# A nanobody against a helix and loop of a bacterial HAD-IIIA family hydrolase

The site on this bacterial HAD-IIIA family hydrolase posed a problem of mixed chemistry. Hydrophobic side chains on and around a helix lay close to charged aspartates and a polar loop, so a binder had to cover greasy surface without leaving polar groups buried and unpaired. All structures and outcomes described here were computed, and none came from a binding measurement.

Target sequence: MTLEDRAKLVKVFVMDVDGTLTDGAMYYTAAGEYMKRFSTRDGMGVTLLRRAGIIPAIITSEQSEIARSRAEKLGIQHVILGSHDKTASLMGLCDQLSVPIASIAYIGDDINDRNVMQLCGCTACPSDAVTSVREIAHYICKAPGGNGAVREFAELILTAQQQPVTVPERW

Starting nanobody (VHH): EVQLVESGGGLVQPGRSLTLSCAASGSISNSDFLGWYRQAPGKQRELVAAIIRSLIEYADSVKGRFTISRDNAKNSIYLQMNSLRPEDTALYYCARILSSRPNEFYWGQGTQVTVSS

Predicted starting complex, target first:
């Protein structure tokens, strides 16, 4: 299957957080992580996906209220925090939504994304993803994590489905 | 409390078949995640096959050769391995996530499969 053929099948867009929606930086005090940095460009990518009827979702190994707060802001209703195995989490999501795994787009950046990415129908990674993930992704974004990678992959999918990649003049 | 015991491994020649079995303690629910993973020496553990309800997924390297199944009446999960290749040599693990405890991954101790001439 071509990349375009894969992108046409997408119904659900699954994102990792650290290193994908963020640049992977962790901002800590003795009390733990206190902030993450997100890109507004990636946020608009999620909005465009939702408007096209593509369901955004987050699966992260971190038990992070920061990630939950960002997801709420973006209208992401399917958030799996503290995942010990992203393949199991994704298969549970597919079961919940009654969609085949071939309709899953997945963007991730690190070794704990590798197994789940090999099952998904359409996969990408940021330009700064680890080598073993870049080797198996269907698409390597030009943009890095936390700086447009999610937006870039979202637009690839929307373009393949002949959906708008620009904001209408009115909301 | 949650136990998984694999069996059926062994030494086989390329092209032959093996069936791995995994006995689970307690009843298996259709909502549970059940999987087979493998780890070859010096490599990371990788997914081989997984099942939840009617959803079944395979790693590309085994698709068409391996079949996962379960028998809830026997509390057992199976992996039928056909057309075995030397690269299938690994320690094979059964894995379970209870639908009631989605953050708890349970592993068996593993069964060795060695494919060599």
């Amino acid at each position: 299957m071509t990349l375009e053929d894969r992108a046409k099948l997408v119904k659900v867009f699954v994102m990792d957080v650290d290193g994908t929606l963020t640049d992977g930086a962790m901002y800590y005090t003795a009390a733990g992580e206190y902030m993450k940095r997100f890109s507004t460009r990636d946020g608009m990518g999620v909005t465009l996906l939702r408007r096209a009827g593509i369901i955004p979702a987050i699966i992260t190994s971190e038990q992070s209220e920061i990630a939950r707060s960002r997801a709420e802001k973006l209208g992401i209703q399917h958030v799996i925090l503290g995942s010990h195995d992203k393949t199991a989490s994704l298969m549970g999501l597919c079961d919940q939504l009654s969609v085949p795994i071939a309709s899953i787009a997945y963007i991730g950046d690190d070794i704990n994304d590798r197994n789940v990415m090999q099952l998904c129908g359409c996969t990408a990674c940021p330009s700064d993803a680890v080598t073993s993930v870049r080797e198996i992704a269907h698409y390597i974004c030009k943009a890095p994590g936390g700086n447009g990678a999610v937006r870039e992959f979202a637009e690839l999918i929307l373009t393949a489905q002949q959906q708008p990649v620009t904001v209408p003049e009115r909301w | 409390e949650v136990q998984l015991v694999e069996s059926g491994g062994g030494l086989v020649q390329p092209g032959r078949s093996l069936t791995l079995s995994c006995a689970a303690s307690g009843s298996i629910s259709n909502s549970d995640f059940l999987g087979w993973y493998r780890q070859a020496p010096g490599k990371q553990r990788e997914l081989v096959a997984a099942i939840i309800r009617s959803l079944i997924e395979y790693a590309d390297s085994v698709k068409g050769r391996f079949t996962i199944s379960r028998d809830n009446a026997k509390n057992s999960i199976y992996l039928q391995m056909n057309s075995l290749r030397p690269e299938d040599t690994a320690l094979y693990y059964c894995a379970r996530i209870l639908s009631s405890r989605p953050n708890e991954f349970y592993w068996g101790q593993g069964t060795q499969v060695t494919v060599s001439s």

Residues are numbered sequentially along each chain, not by an antibody scheme. Each candidate was made from, and compared with, the best design so far, called the working design.

## CDR1 and CDR3 beside the helix

Changing binder phenylalanine 33 to threonine gave a candidate predicted to bind far more weakly. In CDR1, Phe33 had rested against Ala88 and Met91 of the target helix, whereas the variant could not be placed reliably. A small polar side chain probably could not replace the ring's broad hydrophobic face.

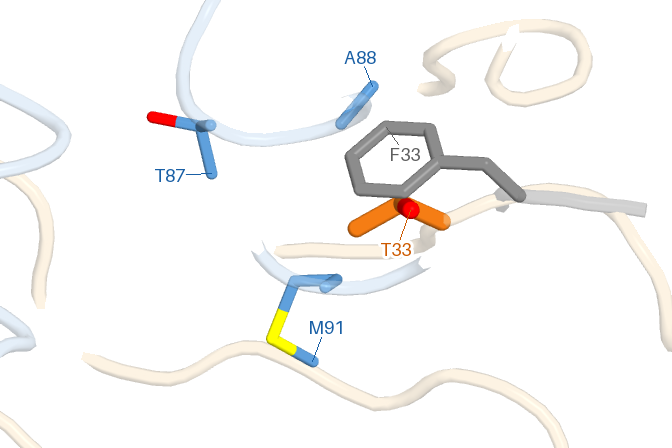
Phenylalanine 33 to threonine, with the old side chain gray, the new one orange, and target Thr87, Ala88 and Met91 blue. Each close-up shows one of several predicted models, with close polar atoms joined by dashes; the text follows the consensus of the predictions, so the two can differ.

The CDR3 edit of phenylalanine 105 to tryptophan was inferior by the score. Binder Phe105 had lain against target Asp85, and the larger ring yielded no dependable complex. The indole may have been too bulky beside the target loop. The starting sequence remained the working design.

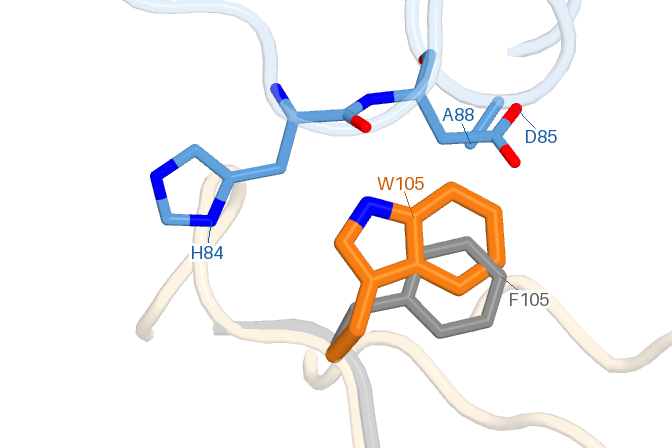
Phenylalanine 105 to tryptophan, laid onto the earlier design's pose near target His84, Asp85 and Ala88.

## CDR2 around target Met91

With binder glutamate 57 changed to tyrosine, the nanobody was predicted to bind more tightly. Glu57 had touched target Met91, Ile101 and Leu119. Tyrosine kept Met91 and Leu119 and reached Thr87, while binder Leu55 took up the contact with Ile101. An uncharged ring plausibly suited this mostly nonpolar patch in the sequence as it then stood, and the edit was carried forward.

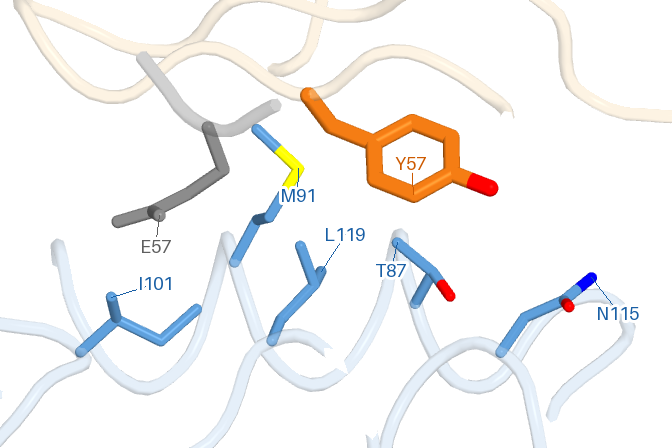
Glutamate 57 to tyrosine among target Thr87, Met91, Ile101 and Leu119.

Editing binder leucine 55 to methionine produced a candidate superior by the score. Methionine retained leucine's contacts with target Met91 and Ile101 and added Cys94, and binder Arg53 settled against target Asp95. The longer, flexible side chain probably followed the helix surface more closely. Met55 joined the working design.

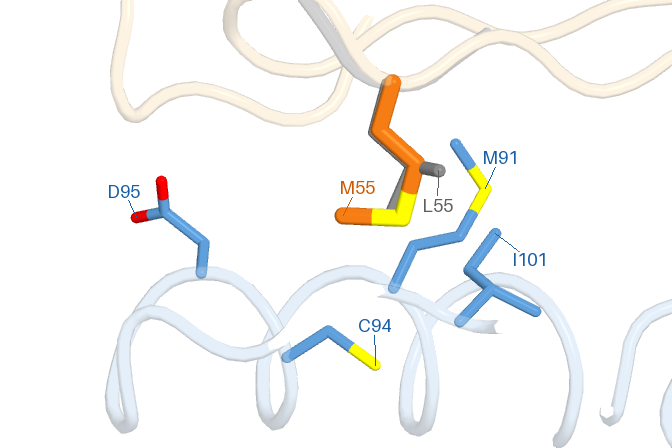
Leucine 55 to methionine beside target Met91, Cys94, Asp95 and Ile101.

Returning binder tyrosine 57 to glutamate was predicted to weaken binding. The side chain exchanged target Thr87 for Ile101 while keeping Met91 and Leu119. This agreed with the earlier comparison and suggested a cost for placing a carboxylate there in this background. Tyr57 was retained.

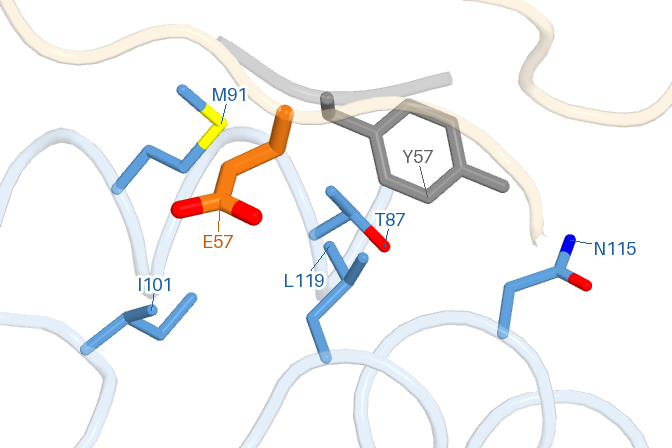
Tyrosine 57 to glutamate with target Thr87, Met91, Ile101 and Leu119.

## CDR3 and CDR2 across the loop and helix

The candidate changing binder asparagine 103 to aspartate was inferior by the score. Asn103, in CDR3, had formed a hydrogen bond to the backbone of target Leu81, but aspartate only grazed His84. The likely reason was that an amide can donate a hydrogen bond to a backbone carbonyl, which a carboxylate of the same size cannot.

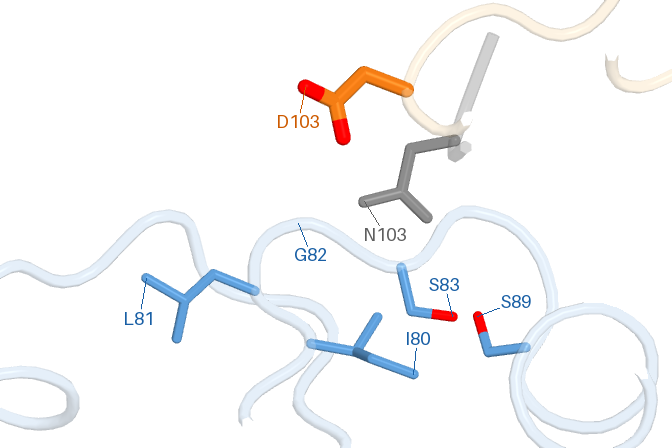
Asparagine 103 to aspartate near target Ile80, Leu81, Gly82 and Ser83.

Two binder edits made together, isoleucine 52 to tyrosine and phenylalanine 105 to tyrosine, led to far weaker predicted binding. Ile52 had contacted target Met91 and Asp95, and Phe105 had contacted His84 and Asp85. No trustworthy arrangement emerged for the variant. Crowding at the helix or a poorly placed hydroxyl could have contributed, but neither edit was isolated.

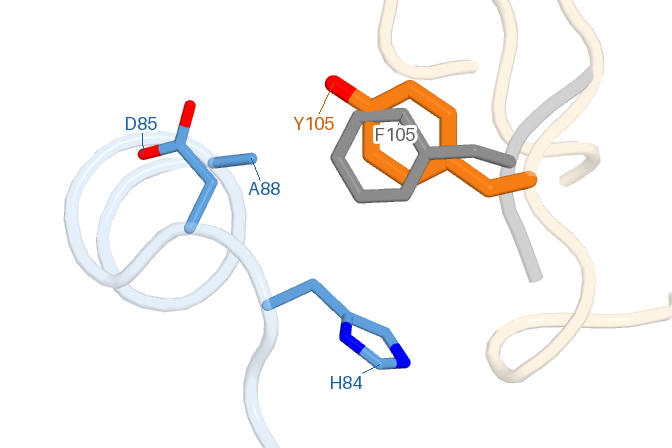
Phenylalanine 105 to tyrosine, superimposed on the earlier design's pose by target His84, Asp85 and Ala88.

Trimming binder isoleucine 97 to alanine made a candidate that was far inferior by the score. Ile97, at the base of CDR3, had only brushed target Ala88, yet the alanine variant had no well-defined position on the target. So slight a contact did not explain so large a loss.

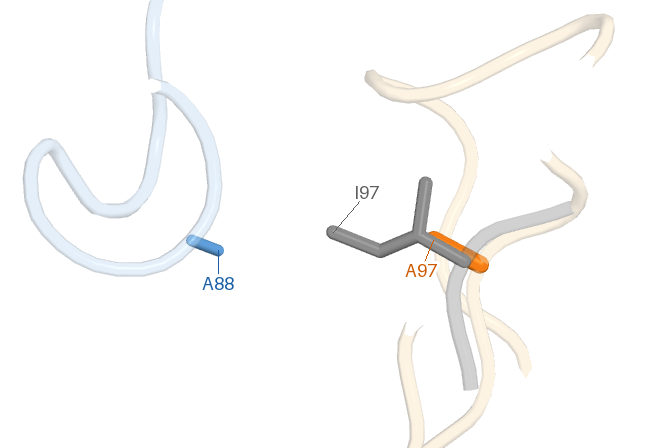
Isoleucine 97 to alanine, shown with target Ala88.

A candidate combining isoleucine 51 to valine with phenylalanine 105 to tyrosine was predicted to bind more weakly. Binder position 51 made only glancing contact with target Met91 before and after, while Tyr105 kept target His84 and lost Asp85. The added hydroxyl may have shifted the ring, although an effect of the valine could not be excluded. The working design stayed unchanged.

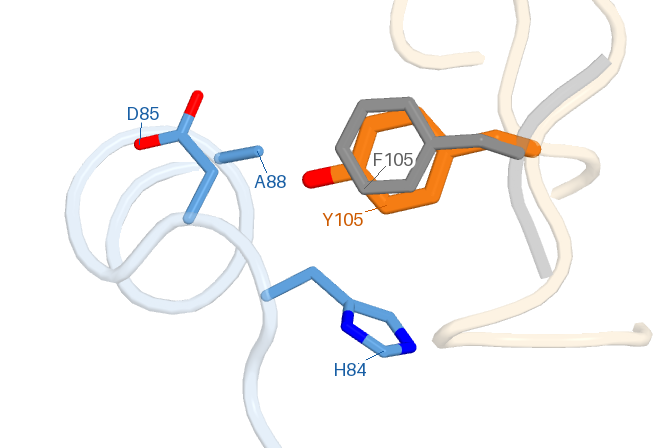
Phenylalanine 105 to tyrosine beside target His84, Asp85 and Ala88.

Pairing the binder edits tyrosine 57 to glutamate and isoleucine 97 to alanine proved superior by the score. Glu57 again traded target Thr87 for Ile101, and Ala97 made no lasting contact. Elsewhere, binder Phe33 reached target Thr87, binder Leu47 met target Leu119, and binder Asn103 gained a backbone hydrogen bond to target His84.

Each edit had been unfavorable alone in the same working design, so the gain belonged to the pair. Reducing both side chains may have let the nanobody seat itself differently. Both edits were carried forward.

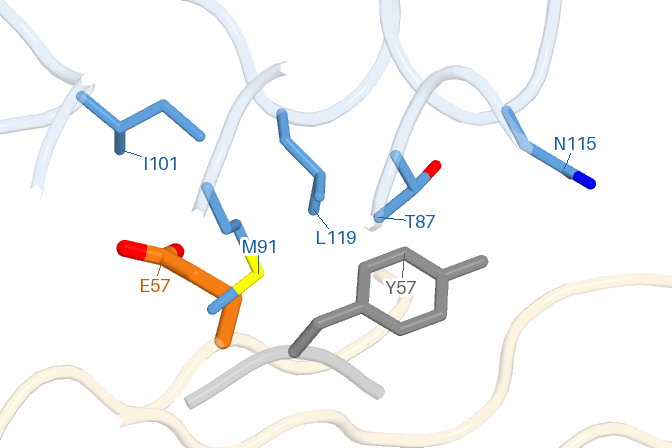
Tyrosine 57 to glutamate amid target Thr87, Met91, Ile101, Asn115 and Leu119.

## CDR2 near target Asp95

The edit of binder isoleucine 52 to leucine gave tighter predicted binding. Both isomers touched target Met91 and Asp95, while packing was lost between binder Tyr37 and target Asp85 and between binder Phe105 and target His84. The contacts therefore did not account for the gain, though moving the branch away from the backbone may have eased the fit. Leu52 entered the working design.

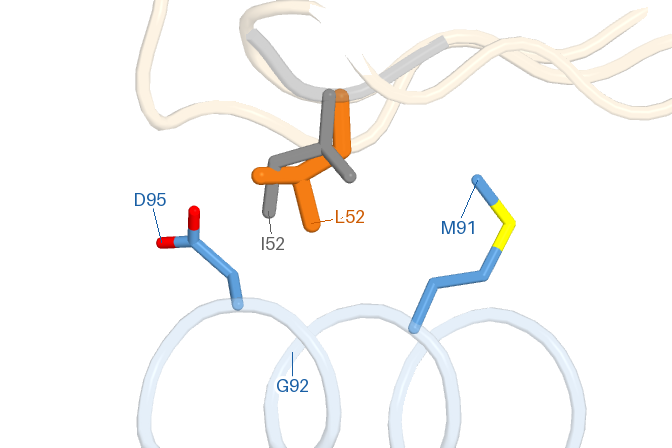
Isoleucine 52 to leucine near target Met91, Gly92 and Asp95.

Taking binder leucine 52 to phenylalanine left the candidate far inferior by the score. The ring kept target Met91 and Asp95 and also reached Gly92, so wider contact did not mean a better fit. A rigid aromatic group was probably too large here, which would also fit the earlier candidate containing Tyr52.

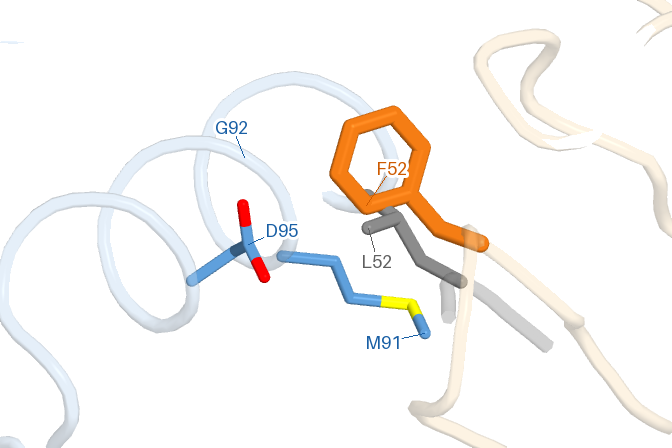
Leucine 52 to phenylalanine beside target Met91, Gly92 and Asp95.

Changing binder arginine 53 to lysine left predicted binding about the same. Both residues formed a salt bridge with target Asp95, and lysine also lay against it. Either positive group appeared adequate, and the working design kept arginine.

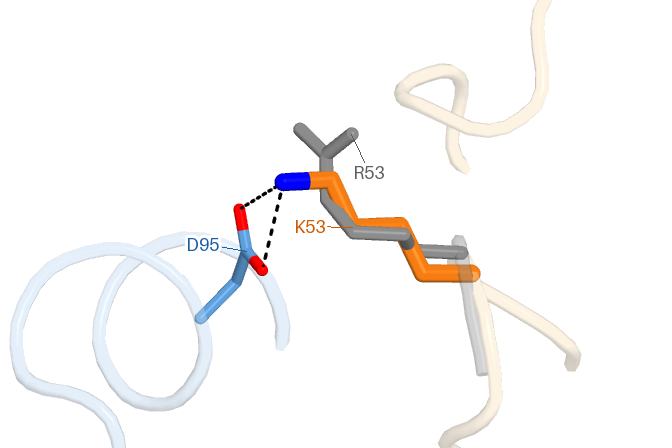
Arginine 53 to lysine, shown with target Asp95.

## The CDR1 and CDR3 loops

The edit of binder asparagine 30 to serine was roughly neutral by the score. Neither side chain at this CDR1 position engaged the target consistently, which probably explained why one small polar residue could stand in for another. Asn30 stayed.

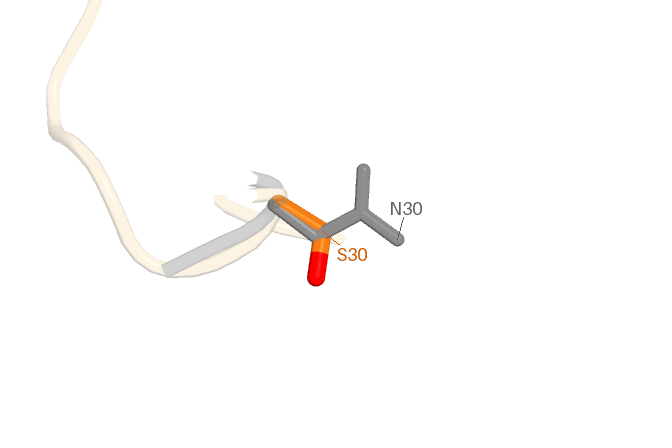
Asparagine 30 to serine, with no target residue near enough to be drawn.

With asparagine 103 changed to tryptophan and phenylalanine 105 to lysine, the nanobody was predicted to bind far more weakly. Binder Trp103 preserved the backbone hydrogen bond to target His84 but lost the bond to Leu81. Binder Lys105 stayed against target Asp85 and formed a salt bridge with it, but gave up Ala88. The new ion pair apparently did not offset these losses, although the two edits could not be judged separately. Neither was kept.

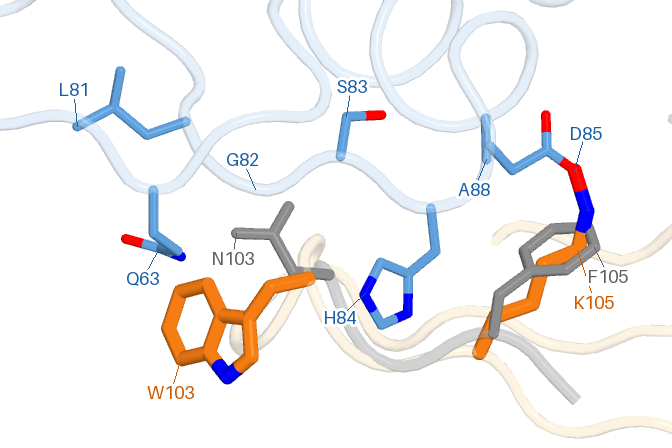
Asparagine 103 to tryptophan and phenylalanine 105 to lysine near target Leu81, His84, Asp85 and Ala88.

## The whole interface

The best design overall differed from the start by isoleucine 52 to leucine, leucine 55 to methionine and isoleucine 97 to alanine, with position 57 back at glutamate. It was predicted to bind far more tightly than the starting nanobody, and its interface was modelled with confidence.

Final sequence: EVQLVESGGGLVQPGRSLTLSCAASGSISNSDFLGWYRQAPGKQRELVAAILRSMIEYADSVKGRFTISRDNAKNSIYLQMNSLRPEDTALYYCARALSSRPNEFYWGQGTQVTVSS

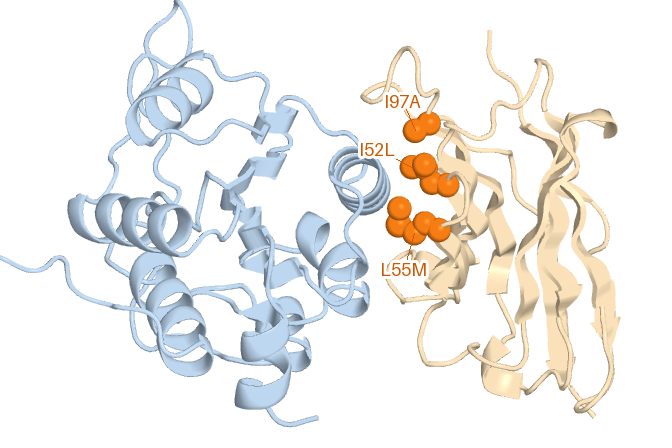
The final complex, with the target pale blue, the binder pale orange and side chains that differ from the start as orange spheres.

The predictions favored nonpolar cover around target Met91, supplied by binder Phe33, Ala50, Leu52 and Met55. The preferred side chains were an aromatic ring at 33, a medium aliphatic group at 52 and a flexible hydrophobic one at 55. Around that core, they favored an amide at 103 for the backbone of target Leu81 and phenylalanine at 105 against target Asp85 and Ala88, and they accepted either arginine or lysine at 53 opposite target Asp95. The unedited framework also contributed, with binder Tyr37 hydrogen bonding to target Asp85, and binder Gln44, Arg45 and Leu47 meeting the surface around target Ile111, Asn115 and Leu119.

Binder positions 57 and 97 were best chosen together, since tyrosine was preferred alongside Ile97 but glutamate with Ala97 did better still. The predictions argued against threonine at 33, an aromatic ring at 52, aspartate at 103, tryptophan at 105, and the combination of Trp103 with Lys105.